Client: What chemical problem does this site on the HutD-family protein from Enterococcus pose for a minibinder?

Consultant: Its strands and loops mix exposed hydrophobic side chains with acidic and basic ones. A binder has to cover the greasy parts while leaving polar groups a partner or access to water. All structures and binding effects here are computed, not measured.

Client: The target sequence is: MKIEHFTHNQYKQSTWSGGKTTELFLFPPEGDYQKRTFDYRISSATIEQQYSEFTLLPGYHRLLMPLEGSVILTHGEKTIRLDTYEVGEFDGALPTTSEGKCIDFNLIYKKSMQGEMKLVQAHNSLYSIEKDSYLYCIDECAVKINDATYFLKRYDSLALTEITEQTVLELLNKDDAVKLIYVSCT

The starting binder, our first template, is: MKKQKLQLPPLSLSEEEEKEEFKEQALALKKMFDGDVIVVLEKENGAYVLDENGKVVPDPDFK

Structure prediction before any mutation:
Amino acid sequence: MKIEHFTHNQYKQSTWSGGKTTELFLFPPEGDYQKRTFDYRISSATIEQQYSEFTLLPGYHRLLMPLEGSVILTHGEKTIRLDTYEVGEFDGALPTTSEGKCIDFNLIYKKSMQGEMKLVQAHNSLYSIEKDSYLYCIDECAVKINDATYFLKRYDSLALTEITEQTVLELLNKDDAVKLIYVSCT
Amino acid sequence: MKKQKLQLPPLSLSEEEEKEEFKEQALALKKMFDGDVIVVLEKENGAYVLDENGKVVPDPDFK
Repeated sequence: MKIEHFTHNQYKQSTWSGGKTTELFLFPPEGDYQKRTFDYRISSATIEQQYSEFTLLPGYHRLLMPLEGSVILTHGEKTIRLDTYEVGEFDGALPTTSEGKCIDFNLIYKKSMQGEMKLVQAHNSLYSIEKDSYLYCIDECAVKINDATYFLKRYDSLALTEITEQTVLELLNKDDAVKLIYVSCT
Repeated sequence: MKKQKLQLPPLSLSEEEEKEEFKEQALALKKMFDGDVIVVLEKENGAYVLDENGKVVPDPDFK
């Protein structure tokens, strides 16, 4: 098992005409987004324009969740509204436009894989980790894995890779529920 | 009641940066638990804790 804590100020960020995109995690680490040599990619984007077109990514699936604000996705004639923390799924080859300014969270992964993304809102709780997992911190929290405690600041992340056996993760926050985004891609 | 010990992993930072980051995290964890925790940074050749004034000091109980 490999545990990596990424601090919120270590991410690779790019600026484009419609906003900013931060690459949070790329697997495998030697992959490249532009060359399409990656299995899955996790990112967050600030969308500063009302209307945007998504890059076509044949061979990949996408999960998208607004973290702040909401977004309307259009896939041809089908329109879906996503409120904050609601997850949308679409084929990367499907032409997609968005309407609305927001901050979003994305998982892009090969069609041969299975991807999951969800909001976790809890305190003082235990989780069984049975597969490679990724946590994105919305509310400052402390997480214990085995004998080590990881303090996560807002927008820090924790990647658990090379999972070969069940591992217990303890969310240590006592009283107030905290928000994290859970991702798995296997 | 015995205070809970929270062990932080070593950080990939310079010694000065690591101590500053440890202090910040230890203070935040102490606040989160209303002072009912002892936060320890263990390294190969020693350990660090906060003293009563919030300074990073070597752990006197580390062997």

How do they meet?

Consultant: In a binder loop, Q7 makes a backbone-to-backbone hydrogen bond with target T149, and P9 rests on target Y150. On the binder's first helix, E21 and E24 form salt bridges with target K153, while Q25, A28 and L29 gather around target F151. Farther along, M32 touches target C141 and N173, and F33 lies against target L172 and K174.

Client: What does Q7K+L29I do?

Consultant: It scores below the template. Binder Q7 bonds to target T149 and L29 touches target F151, but the variant has no reliable pose, so its contacts are unknown. Isoleucine branches near the backbone and may suit the helix less well, though either edit could be responsible.

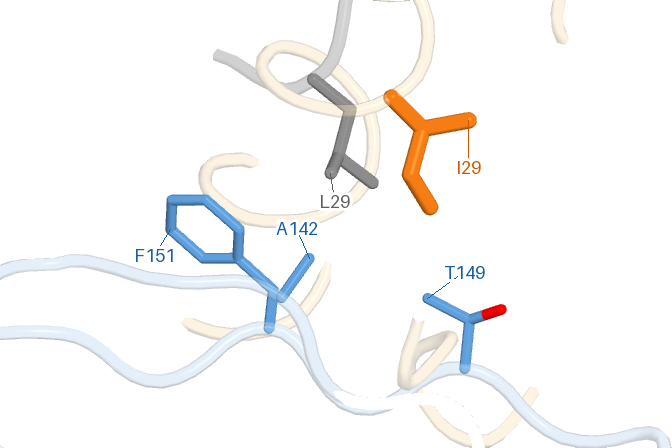
Binder edit L29I, with the old side chain gray, the new one orange, and target A142, T149 and F151 blue. Throughout, dashed lines are the polar contacts of just the one model drawn; the description keeps to bonds found in a majority of the models.

Client: And F33L alone?

Consultant: It is predicted to be deleterious. The ring covers target L172 and K174, whereas leucine cannot be placed with confidence. This template may rely on the larger surface.

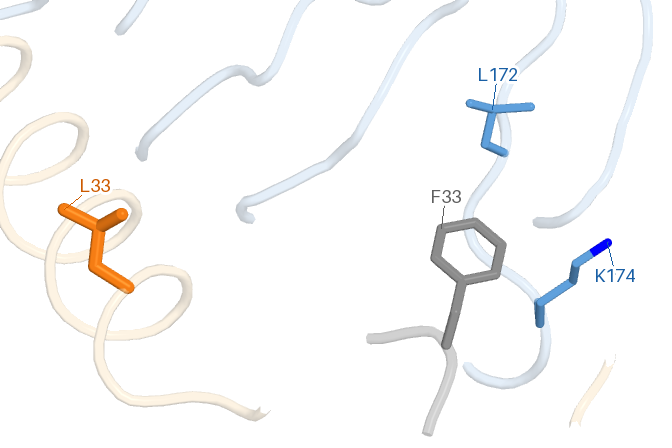
Binder edit F33L beside target L172 and K174.

Client: What about M32V+F33W?

Consultant: The pair is predicted to destabilize the complex. It shortens the side chain on target C141 and N173 and enlarges the one on L172 and K174. The fit may suffer, but no dependable pose shows how.

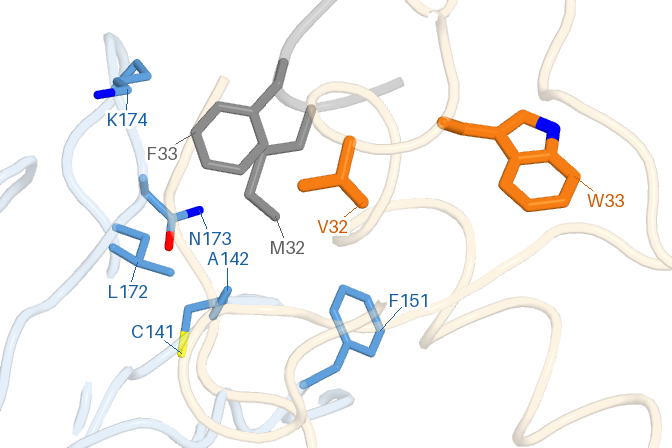
Binder edits M32V+F33W near target C141, L172, N173 and K174.

Client: How does Q7H+F33R fare?

Consultant: It scores below the template. The new contacts are uncertain. Histidine could keep the backbone bond to target T149, while arginine replaces a ring beside target K174 with a positive charge, possibly causing repulsion.

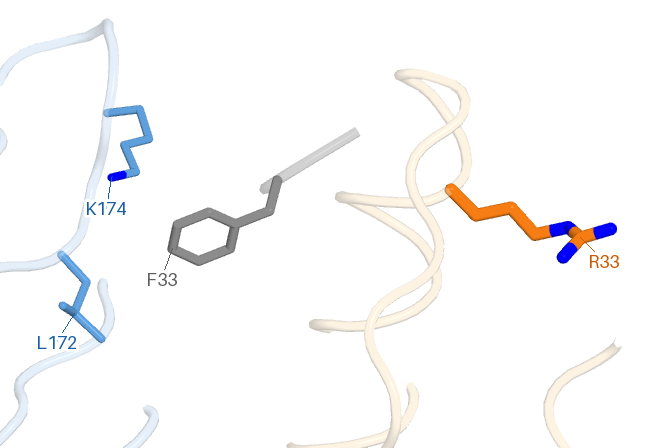
Binder edit F33R beside target L172 and K174.

Client: And L8Y+A28M?

Consultant: The prediction is deleterious. Binder L8, in the loop, only grazes target T149, and A28 sits against target F151. Both side chains grow, but without a trustworthy pose, crowding is only a guess.

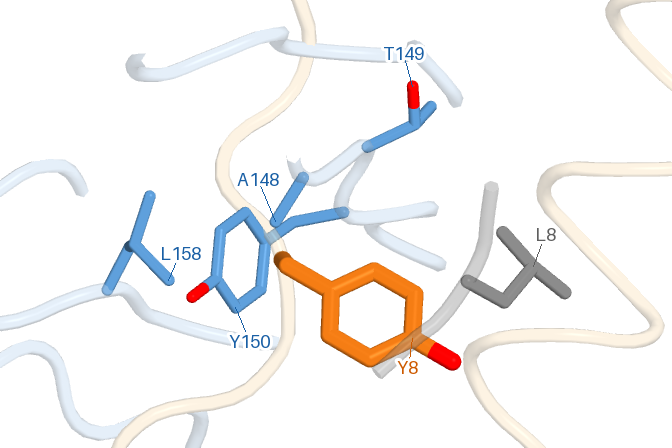
Binder edit L8Y near target A148, T149 and Y150.

Client: What happens with Q25F?

Consultant: This design scores below the template. Glutamine lies against target F151, and although two rings could in principle stack, no clear arrangement emerges. Perhaps the position prefers a flexible, polar side chain.

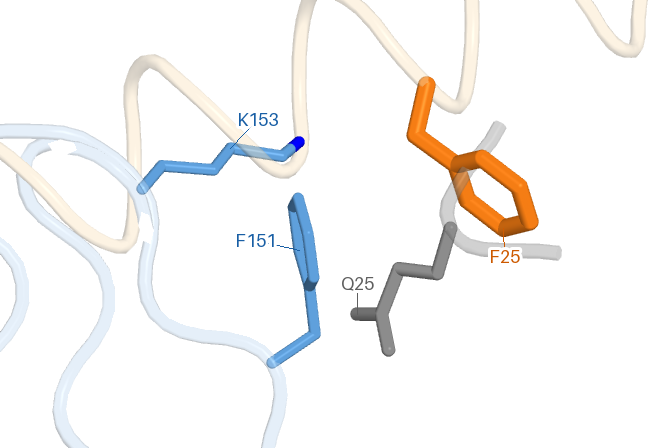
Binder edit Q25F beside target F151 and K153.

Client: And L6V+Q25R?

Consultant: Together they are predicted to be deleterious. Valine shortens a loop residue that brushes target T149 and L172, and arginine adds length and charge at target F151. Their placement is unresolved, as is the cause.

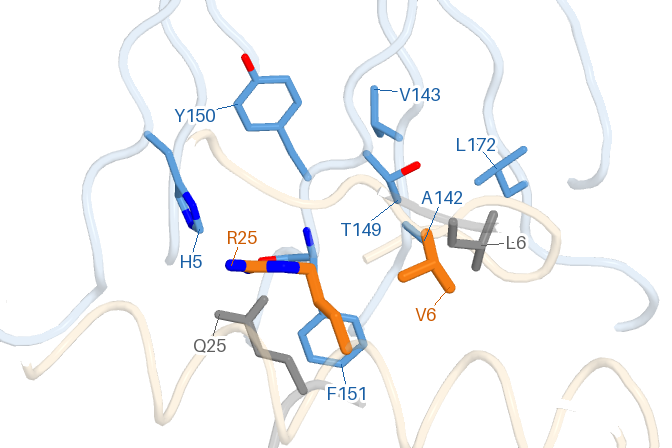
Binder edits L6V+Q25R near target T149, F151 and L172.

Client: What does L8F+M32K give?

Consultant: A design that scores below the template, with no reliable pose. Binder L8 hardly meets target T149, while M32 rests on target C141 and N173. Burying a charge there could be costly, but the added ring may matter too.

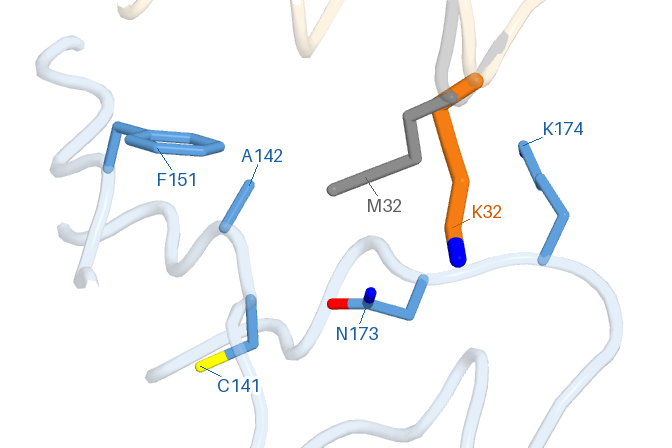
Binder edit M32K near target C141, F151 and N173.

Client: How about Q25F+L29K?

Consultant: It is predicted to destabilize the complex. Both original residues touch target F151, and neither replacement can be located confidently. Q25F is already unfavorable alone, so this says little about lysine.

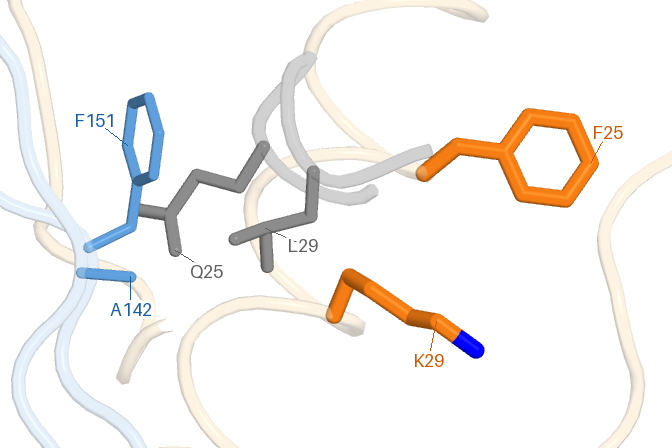
Binder edits Q25F+L29K beside target A142 and F151.

Client: And E24Y+L29F?

Consultant: That design scores below the template. Tyrosine cannot keep the salt bridge to target K153, and phenylalanine adds bulk at target F151. Either might hurt; the new geometry is uncertain.

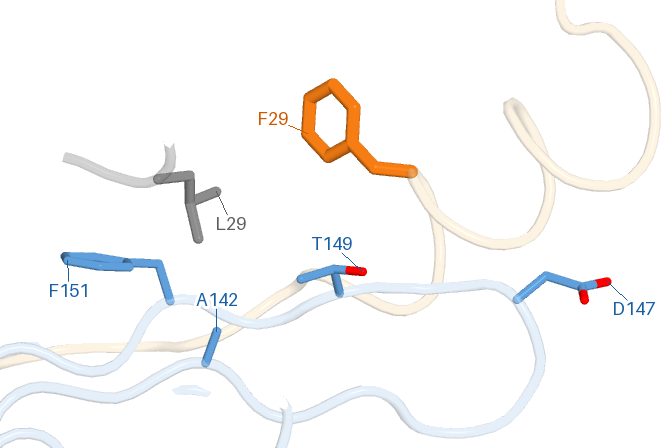
Binder edit L29F near target A142, T149 and F151.

Client: What of L8T+F33Y?

Consultant: It is predicted to be deleterious. Both edits add hydroxyl groups, one at a glancing contact with target T149, the other against target L172 and K174. Hydroxyls lacking partners are costly to bury, though no firm pose confirms that here.

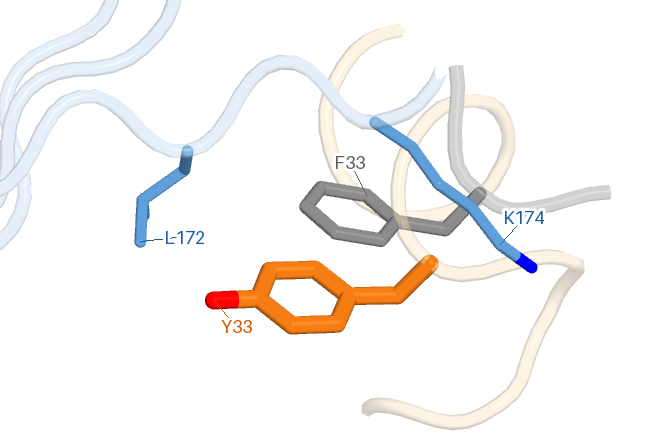
Binder edit F33Y beside target L172 and K174.

Client: And Q7T+E21W?

Consultant: These edits are predicted to destabilize the complex. The pose is unclear. Threonine can in principle keep the backbone bond to target T149, but tryptophan gives up a salt bridge to target K153, a plausible cost.

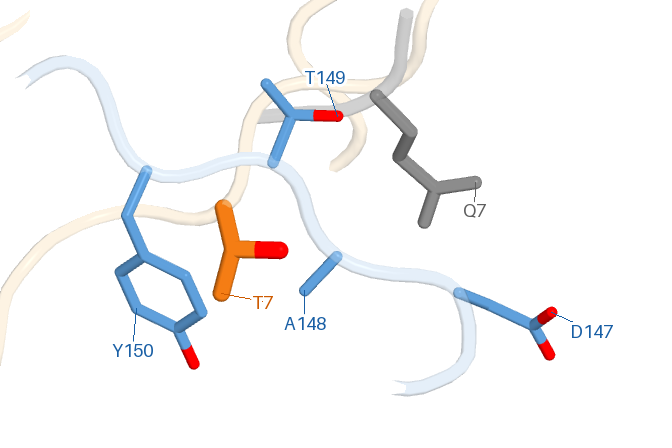
Binder edit Q7T near target A148, T149 and Y150.

Client: What about Q7P+M32K?

Consultant: It scores below the template. Proline lacks a backbone NH and may disturb pairing with target T149, while lysine again replaces the methionine on target C141 and N173. With no dependable pose, both explanations are tentative.

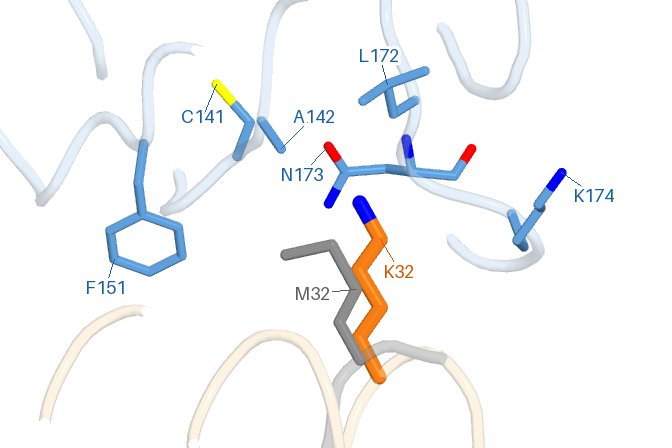
Binder edit M32K near target C141, N173 and K174.

Client: And A28K?

Consultant: It is predicted to be strongly beneficial, and this design becomes the template. Alanine touches only target F151; lysine keeps that contact, lies along target E140 and forms a salt bridge with it. Its hydrocarbon stem probably suits the ring while its charged tip reaches the acid.

The pose also shifts. Binder Q4 gains a hydrogen bond to target T149, binder K5 pairs with the same residue's backbone, and binder Q7 takes over from P9 against target Y150. Some of the gain may come from this rearrangement.

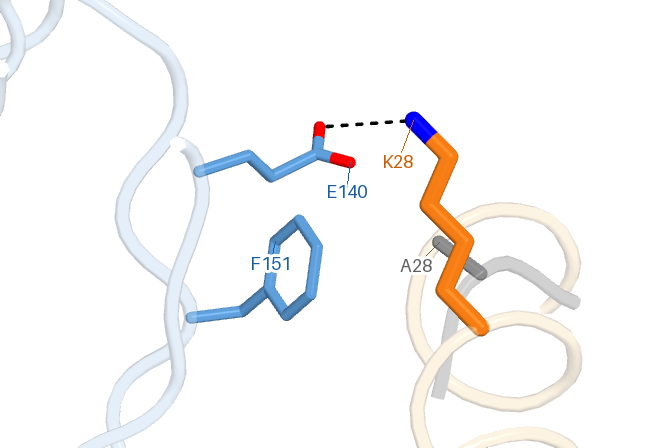
Binder edit A28K beside target E140 and F151.

Client: On that template, what does F33L+D34R do?

Consultant: It is predicted to stabilize the complex, and both edits carry forward. In the shifted pose, binder F33 touches only target L172, whereas leucine meets both L172 and K174. In the following loop, D34 has no lasting contact, but arginine leans on target K174 and forms a salt bridge with target D175. Binder L11 loses its contact with target Q10.

F33L alone is unfavorable on the starting design, so either the shifted pose accommodates leucine or arginine offsets its cost, or both.

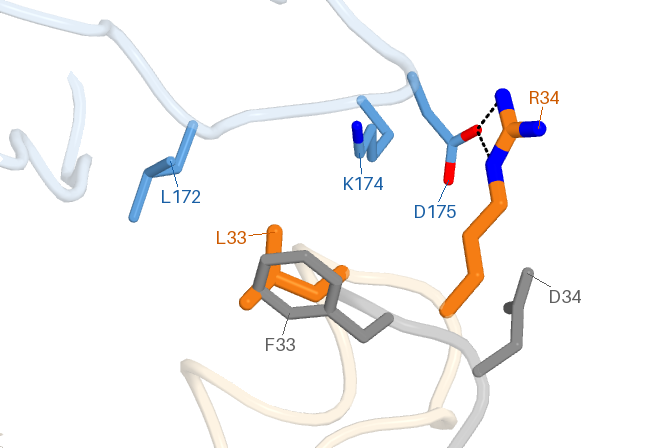
Binder edits F33L+D34R beside target L172, K174 and D175.

Client: And Q4V+P58W?

Consultant: This design scores above the template and replaces it. On the binder's first strand, valine trades a hydrogen bond with target T149 for packing against it. Valine favors strands and may fit against threonine's methyl group. Position 58, on the binder's fourth strand, makes no persistent target contact before or after, so contacts cannot explain any effect it has. Neither edit can be credited alone.

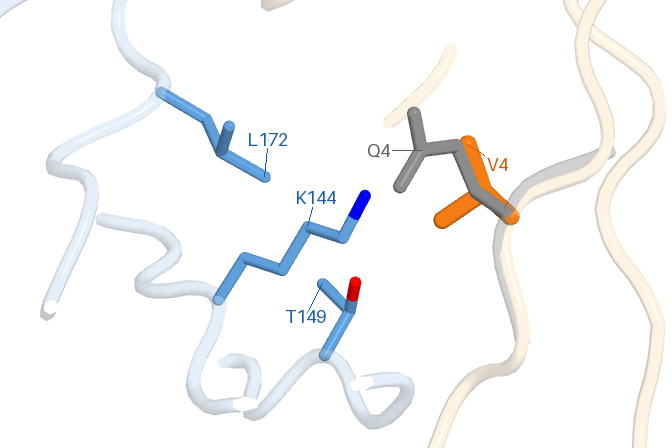
Binder edit Q4V near target K144, T149 and L172.

Client: Which design is best overall?

Consultant: The one carrying Q4V+A28K+F33L+D34R+P58W. It scores far above the start, with a confidently predicted interface.

Its sequence is: MKKVKLQLPPLSLSEEEEKEEFKEQALKLKKMLRGDVIVVLEKENGAYVLDENGKVVWDPDFK

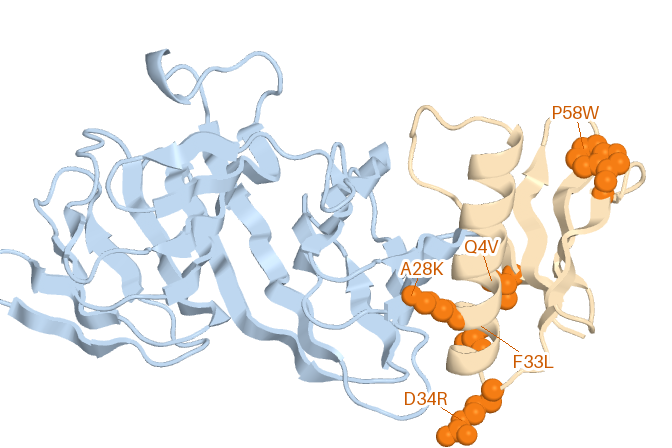
The final complex, with the target pale blue, the binder pale orange and side chains that differ from the start as orange spheres.

Client: So what does this target want from a binder?

Consultant: The predictions favor long, positive side chains that pack against the surface and reach its acids. The clearest is binder K28, spanning target F151 and E140; binder R34 at target D175 fits the pattern, though it is never tried alone. They also favor backbone pairing from binder positions 5 and 7 to target T149, with valine alongside at position 4. On the helix, the favored design keeps acidic E21 at target K153, neutral Q25 on target F151, flexible, nonpolar M32 across target C141, F151 and N173, and hydrophobic L33 on target L172 and K174.

The predictions disfavor phenylalanine at binder position 25. Paired edits argue more weakly against positive charge at 32 or 33, or replacing Q7, E21, E24 or L29. These cautions all come from the starting design, and as F33L shows, an edit that is unfavorable there can belong to a design predicted to bind better.